Researcher: This site mixes basic side chains and tyrosines in its loops with a helical patch of hydrophobic and acidic residues, so a binder has to match charges while covering nonpolar surface. The target is a CoA-binding domain-containing protein from Saprospira, and the binder is a 93-residue minibinder.

Target: MSTLIIGASSKPDRYAYEAARRLLAIGETVYPLGYRAGKTAGELDILTSIPADLAVDSITLYLRPELQEEYFEQIVALAPKRIIFNPGTENPAFQQRLQAALPQAEIMAACTLVLINLDQY

Starting binder: SIRRDILKVLAVNGDVARMGFAPEPEDDEALEGTTKRSQVQGAIEQLRRFLLRNAPSLIPLFLRLVRAYFRARAEAEFRAELARAGREWLDNN

A model of the two together, with the target as the first chain:
Amino acid sequence: MSTLIIGASSKPDRYAYEAARRLLAIGETVYPLGYRAGKTAGELDILTSIPADLAVDSITLYLRPELQEEYFEQIVALAPKRIIFNPGTENPAFQQRLQAALPQAEIMAACTLVLINLDQY
Amino acid sequence: SIRRDILKVLAVNGDVARMGFAPEPEDDEALEGTTKRSQVQGAIEQLRRFLLRNAPSLIPLFLRLVRAYFRARAEAEFRAELARAGREWLDNN
Repeated sequence: MSTLIIGASSKPDRYAYEAARRLLAIGETVYPLGYRAGKTAGELDILTSIPADLAVDSITLYLRPELQEEYFEQIVALAPKRIIFNPGTENPAFQQRLQAALPQAEIMAACTLVLINLDQY
Repeated sequence: SIRRDILKVLAVNGDVARMGFAPEPEDDEALEGTTKRSQVQGAIEQLRRFLLRNAPSLIPLFLRLVRAYFRARAEAEFRAELARAGREWLDNN
């Protein structure tokens, strides 16, 4: 399974960094997307743009609501099976628009680290 | 099994310990919408809902750890209580 992280960070104390580490540890393919180039989860390169032919099963957002709009079209184009809004990133209007554009996607508010710990990811 | 669910409670609280006592970032990269407080609160509520549905007998353990988290002054203090609670509950199950 594969996951795009939107809001990746090179700082080990950030939740997105730990999420990348844990997703790799459970055998997930991880594409970390962030504002600045760098390394996350040890030596994994942070992408600053979404590759043209990327396919992912899940998107997990660590991006604050006011910054999410610029990703709408790209998220729709990726058409993942699941989109996760982590605590502090919830955006009901944006989530509703995404659901309308992706009727078959599971769109949820959840902490990704808890999903992993509870064997629900 | 109850033992597996105890281990899940401990794992979630290990993450709460790690992230809840980390310094707030000084550098505002402006991208991450998650704060220490929002992540901890979200994790606690998500675990609570899981236990009420799947393992309500573990609610006392959950409440003990929530109280310990908010009383602790440092990560090490919370981790010490997490270890004590984990041993006690695993020994009895």

Modeller: All structures and binding effects here are computed estimates, which experiments would have to confirm. The binder's first two helices reach the target's helical patch around V114 and L118. The acidic loop between them runs past the target's K11, R14 and R64.

Researcher: Take the trial T34→S/F50→Y. In the binder's loop, T34 rests on target Y62, while F50 in helix 2 lies against target L118.

Modeller: The modelled interface is essentially unchanged, so the starting design remains the incumbent. S34 touches target Y15 and hydrogen-bonds to the backbone of target P87, while Y50 still covers L118. The pair may simply trade comparable contacts.

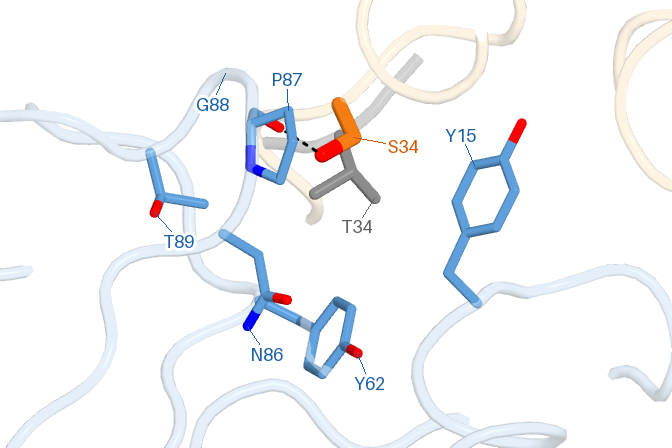
T34→S near target Y15, Y62 and P87, with the old side chain gray, the new one orange and target residues blue. Each close-up shows one of several predicted models, with close polar atoms joined by dashes; only those that persist from model to model count as bonds in the text.

Researcher: What about D27→H/A43→E? Loop residue D27 forms a salt bridge with target K11, and A43 in helix 2 grazes target V114.

Modeller: The modelled interface deteriorates sharply, and the incumbent stays. The variant has no reliable placement. Losing a salt bridge or putting a charge beside valine could each be responsible.

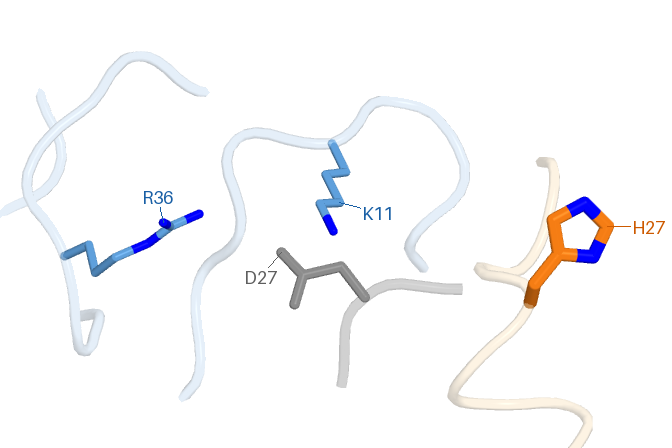
D27→H overlaid on the earlier pose, with target K11 and R36.

Researcher: And P25→W/S38→M? The loop's P25 leans on target R14, and S38 in helix 2 hydrogen-bonds to the backbone of target P87.

Modeller: This pair is dropped, as the modelled interface deteriorates badly. W25 spreads over target K11, D13 and R14, and M38 meets target G88. Added contact apparently cannot offset losing the serine's hydrogen bond or the proline's rigidity.

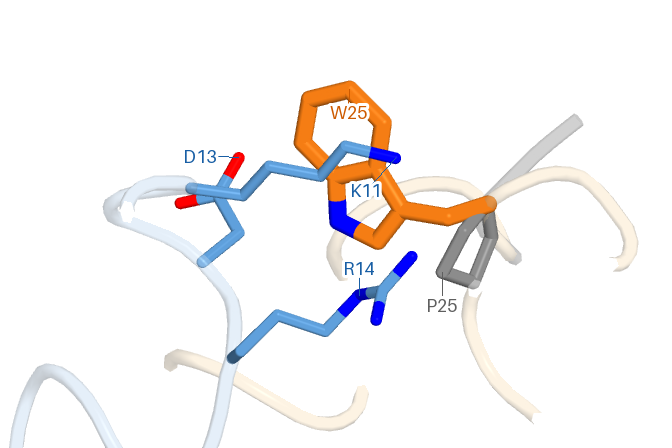
P25→W with target K11, D13 and R14.

Researcher: Consider L31→I/K36→D. Loop residue L31 touches target Y35 and L63 and makes a backbone hydrogen bond with target R64. K36, in helix 2, just brushes target Y15.

Modeller: The modelled interface deteriorates greatly, leaving the incumbent in place. No dependable pose emerges. Isoleucine's branching near the backbone might strain the loop, but the charge reversal could equally be the cause.

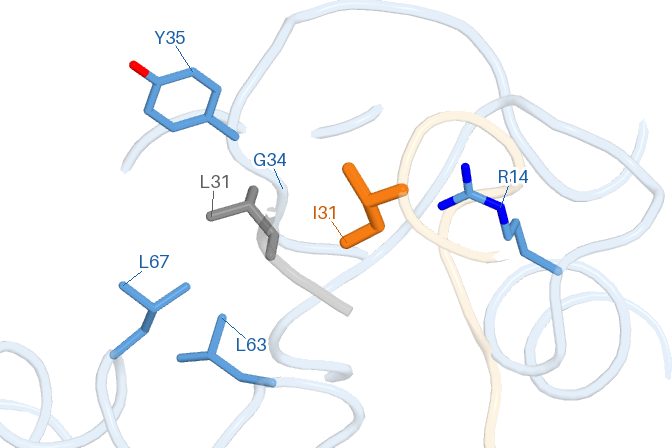
L31→I overlaid on the earlier pose, with target Y35, L63 and L67.

Researcher: How does A30→D/Q39→M fare? The loop's A30 hydrogen-bonds through its backbone to target R64, and Q39 in helix 2 sits against target Y15 and P87.

Modeller: The modelled interface improves, and this becomes the incumbent. D30 keeps the backbone bond and adds a salt bridge to target R14. M39 presents a nonpolar chain to the same two rings. Both changes make chemical sense, though their contributions cannot be separated.

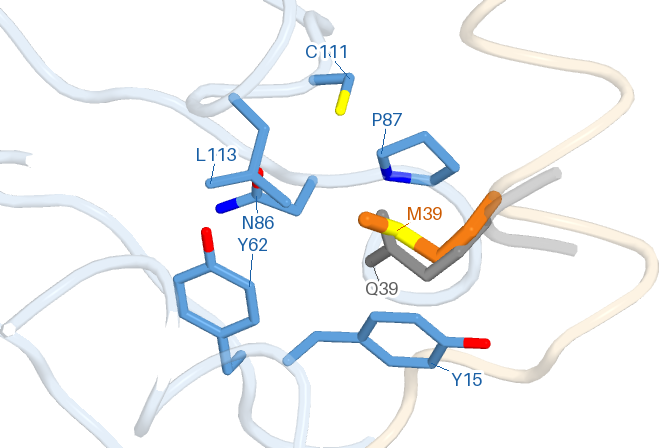
Q39→M with target Y15, P87 and C111.

Researcher: What does G33→P do? This loop glycine shares a backbone hydrogen bond with target Y62.

Modeller: It leaves the modelled interface about level and is not kept. P33 contacts target L63, R64, G88 and T89, but the bond to Y62 goes, as do backbone-directed bonds from binder K36 and S38. Packing seems to compensate for hydrogen bonding.

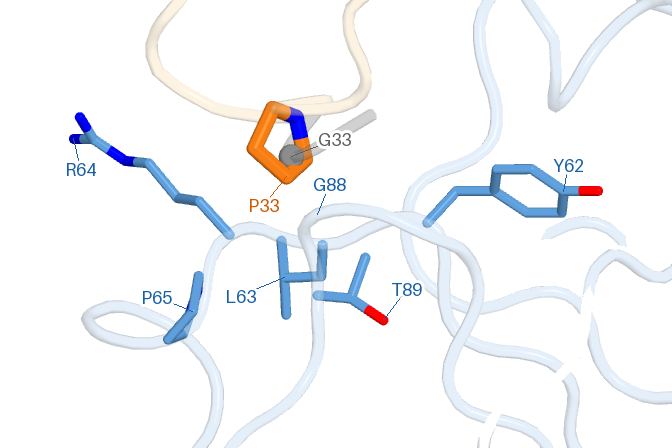
G33→P with target Y62, L63, R64, G88 and T89.

Researcher: Then E29→T, at a loop position that forms a salt bridge with target R36?

Modeller: There is little change in the modelled interface, so the incumbent holds. T29 settles against target R14, whose salt bridge passes from binder D30 to E32. The neighbouring acids may be able to cover for one another.

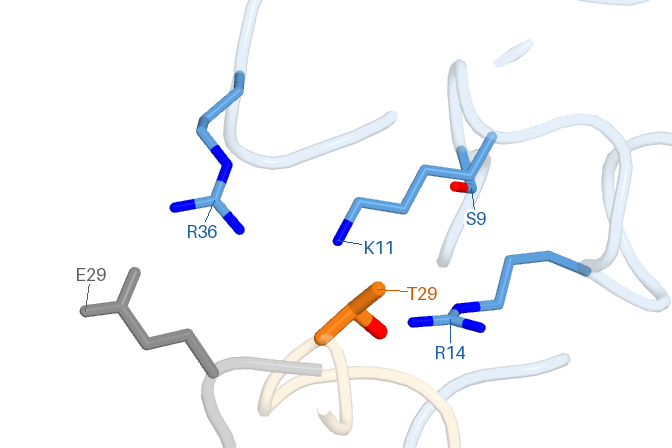
E29→T with target K11, R14 and R36.

Researcher: Take K8→I/E32→R. In helix 1, K8 touches target L118 and pairs with target D119. The loop's E32 lies against target R14, Y15 and Y62, bonding to the backbone of target Y15 and A16.

Modeller: A large deterioration of the modelled interface rules this out. The pose shifts: R32 moves to target Y35, L63 and L67, and I8 retains only L118. Plausibly the lost salt bridge hurts, or target R14 repels the arginine, or both.

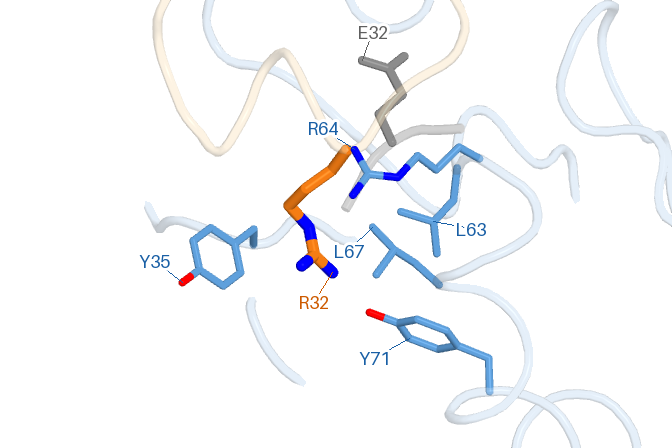
E32→R with target Y35, L63, R64 and L67, the old binder overlaid on the new pose.

Researcher: And K8→E alone, changing that same binder lysine beside target L118 and D119?

Modeller: The modelled interface deteriorates steeply, and lysine stays. E8 still touches L118, but an acid now replaces the partner of D119. Both substitutions tried here remove the positive charge, which suggests that this salt bridge matters.

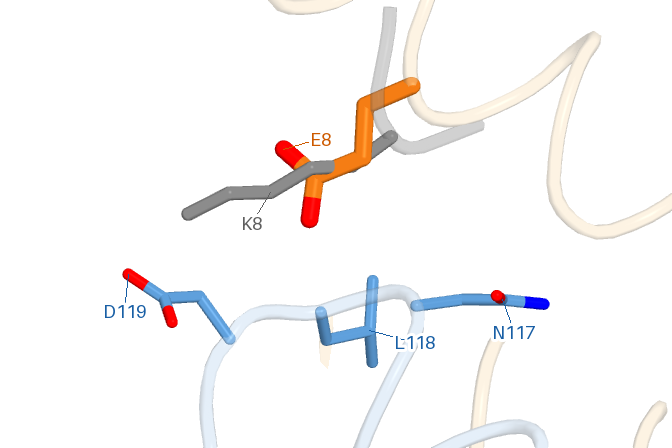
K8→E with target N117, L118 and D119.

Researcher: What of P25→S/Q46→E? Binder P25 rests on target R14. Q46 in helix 2 contacts target A110, C111 and V114 and hydrogen-bonds to the C111 backbone.

Modeller: The incumbent survives, because the modelled interface deteriorates heavily. S25 hardly reaches R14, while E46 keeps the hydrogen bond and most of the packing. A looser loop or a charge against nonpolar residues could explain it.

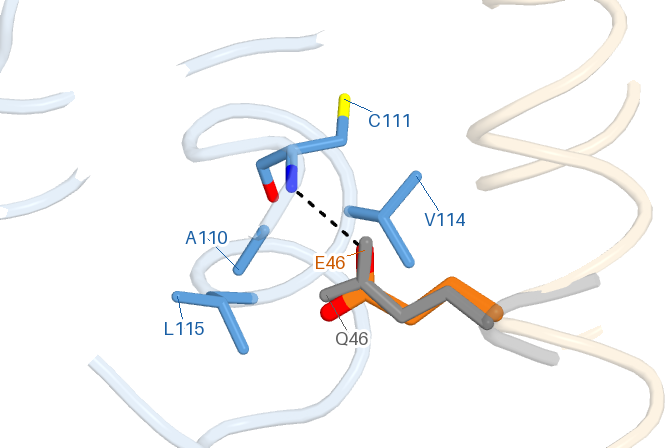
Q46→E with target A110, C111 and V114.

Researcher: How about T34→S by itself? In the incumbent, this loop threonine touches target Y15, Y62 and N86.

Modeller: Here the modelled interface improves, and S34 is carried forward. It keeps the Y15 contact and hydrogen-bonds to the backbone of target P87. Shedding a methyl group may let the hydroxyl approach. The earlier neutral trial included F50→Y and lacked D30 and M39, so context may matter.

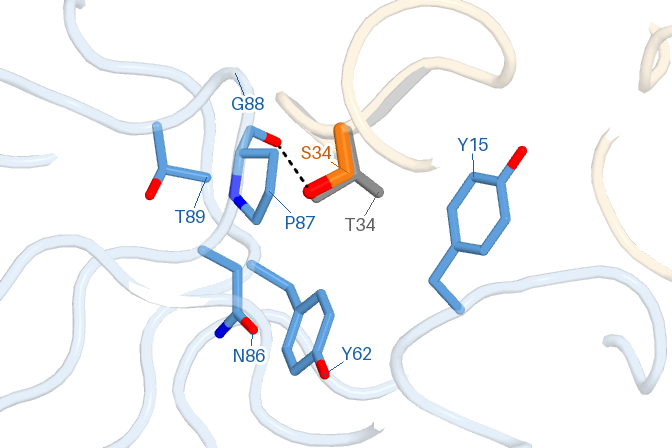
T34→S with target Y15, Y62, N86 and P87.

Researcher: Consider L31→G/F50→W. Binder L31 now touches target Y35 and L67, with its backbone bonded to target R64. Binder F50 contacts target L118 and Q120.

Modeller: With these the modelled interface improves, giving a new incumbent. G31 preserves the backbone bond, and W50 covers L118. Binder D28 gains a salt bridge to R64, and binder D30 a hydrogen bond to target S9. Glycine may let the loop resettle, though tryptophan could also contribute.

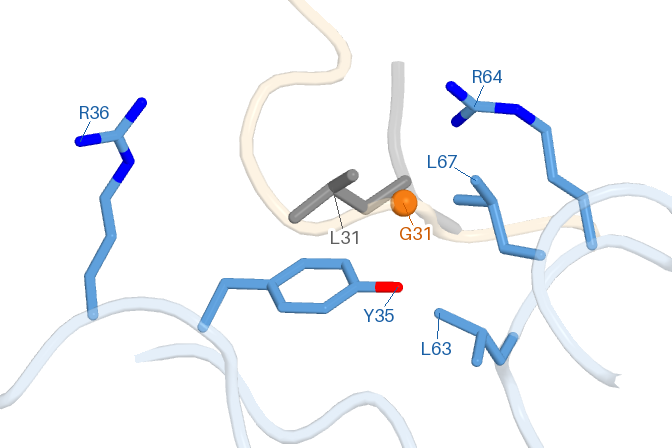
L31→G with target Y35, R64 and L67.

Researcher: And Q41→R/W50→Y, both in helix 2? Q41 has no persistent target contact, and W50 lies on target L118.

Modeller: The modelled interface scarcely changes, so neither mutation is adopted. R41 also finds no lasting partner, and Y50 touches target L118 and Q120. Position 50 appears to tolerate different aromatic rings.

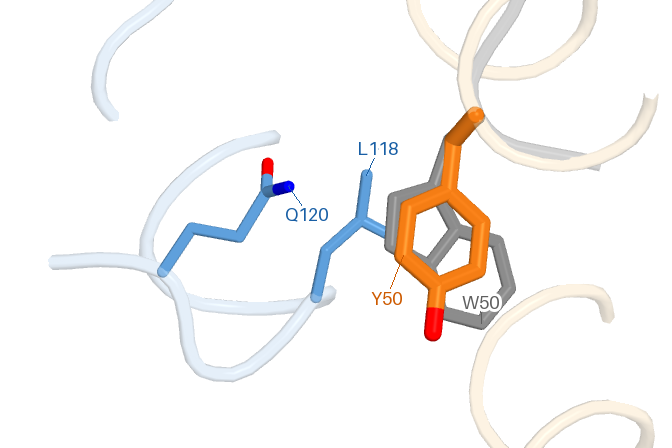
W50→Y with target L118 and Q120.

Researcher: What happens with S34→V/M39→F? Binder S34 touches target Y15 and bonds to the backbone of target P87, while binder M39 contacts both residues.

Modeller: The incumbent remains, with the modelled interface holding steady. V34 lacks the hydroxyl but reaches target Y62, and F39 sits against target Y15, C111 and L113. Extra nonpolar contact may balance the missing hydrogen bond.

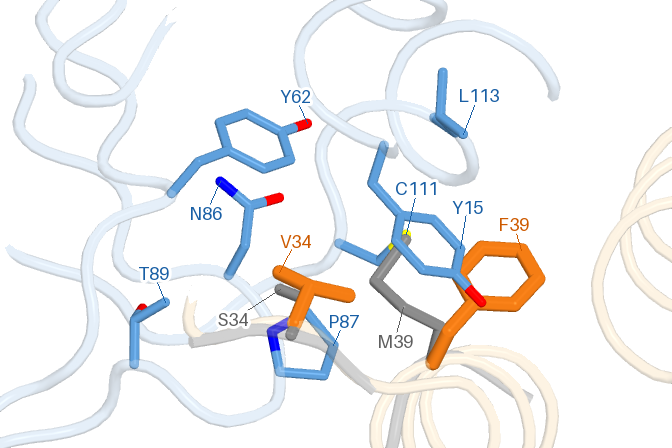
S34→V/M39→F with target Y15, Y62, C111 and L113.

Researcher: Take G31→F/A43→R. Binder G31 has its backbone bond to target R64, and binder A43 only skims target V114.

Modeller: The modelled interface deteriorates severely, and both are discarded. The binder cannot be placed with confidence. Either large side chain might crowd its surroundings, but there are no trustworthy contacts to check.

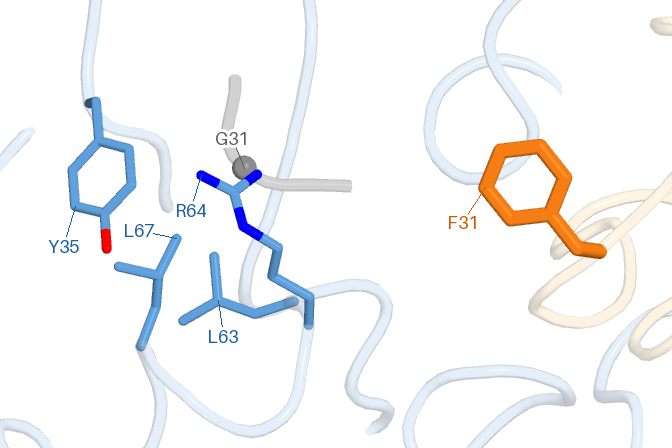
G31→F overlaid on the earlier pose, with target Y35, L63, R64 and L67.

Researcher: And E32→K/A43→L? Binder E32 lies against target R14 and Y15 and bonds to the Y15 backbone. Binder A43 again has just a glancing contact with target V114.

Modeller: This makes the modelled interface deteriorate drastically, so the incumbent stands. The pose is too uncertain to read. Lysine may be repelled by R14, or leucine may be too big. Every enlargement at 43 so far fares poorly, though always alongside another mutation.

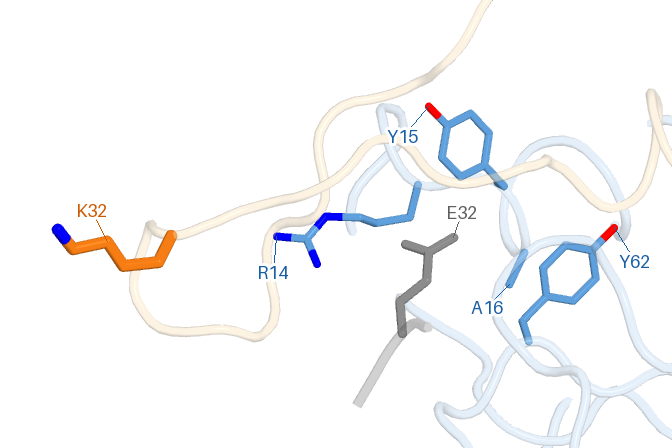
E32→K overlaid on the earlier pose, with target R14, Y15 and Y62.

Researcher: What about D28→L/M39→Q? The loop's D28 forms a salt bridge with target R64, and binder M39 rests on target Y15 and P87.

Modeller: The modelled interface deteriorates, and the pair is set aside. L28 finds no stable partner, Q39 touches the same rings, and binder D27 loses its bridge to target K11. Weaker charge pairing or the more polar residue at 39 may account for it.

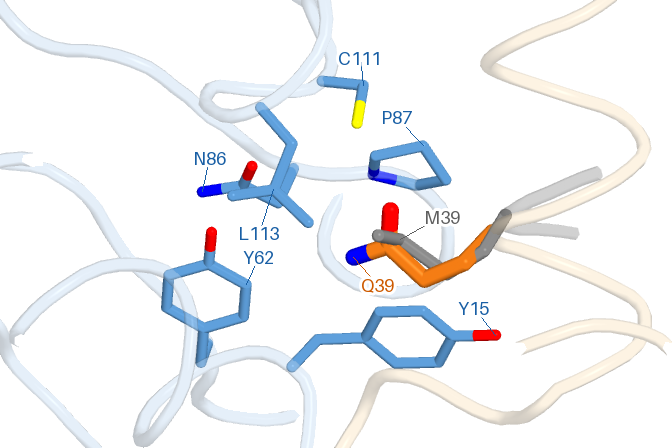
M39→Q with target Y15, P87 and C111.

Researcher: Which design comes out best overall?

Modeller: The one carrying A30→D/L31→G/T34→S/Q39→M/F50→W. Its modelled interface improves greatly on the start and is predicted with confidence.

Final binder: SIRRDILKVLAVNGDVARMGFAPEPEDDEDGEGSTKRSMVQGAIEQLRRWLLRNAPSLIPLFLRLVRAYFRARAEAEFRAELARAGREWLDNN

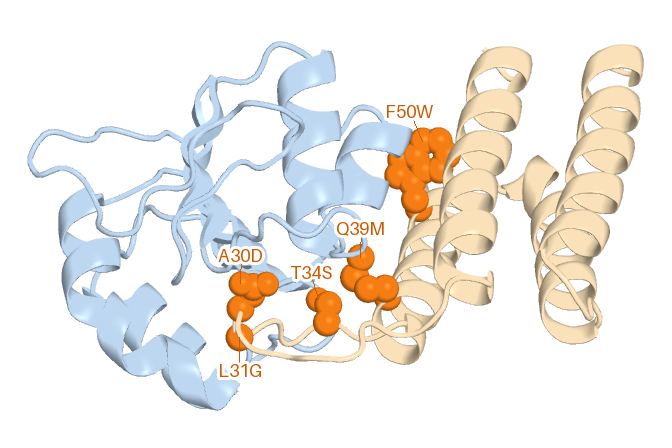
The final complex, with the target pale blue, the binder pale orange and side chains that differ from the start as orange spheres.

Researcher: So what does this target want from a binder?

Modeller: The predictions favor an acidic loop between two anchoring helices. In helix 1, position 8 wants a positive charge for target D119, while V12 covers target V114 and L118, and D15 pairs with target R22.

In the loop, the binder's acids from 27 to 29 meet target K11, R14, R36 and R64, although E29 is replaceable. Binder D30 bonds to target S9, and binder E32 to the target's Y15 backbone. Glycine at 31 and a small hydroxyl at 34 suit close approach to the target's backbone.

In helix 2, the favored pattern is serine at 38, a nonpolar chain at 39 against target Y15, neutral glutamine at 46 and an aromatic ring at 50 over target L118.

The clearest thing to avoid is an acid at binder position 8. The predictions also lean against basic residues at 32, bulk at 43, replacing P25 and removing the acids at 27 or 28, though those lessons all come from paired mutations.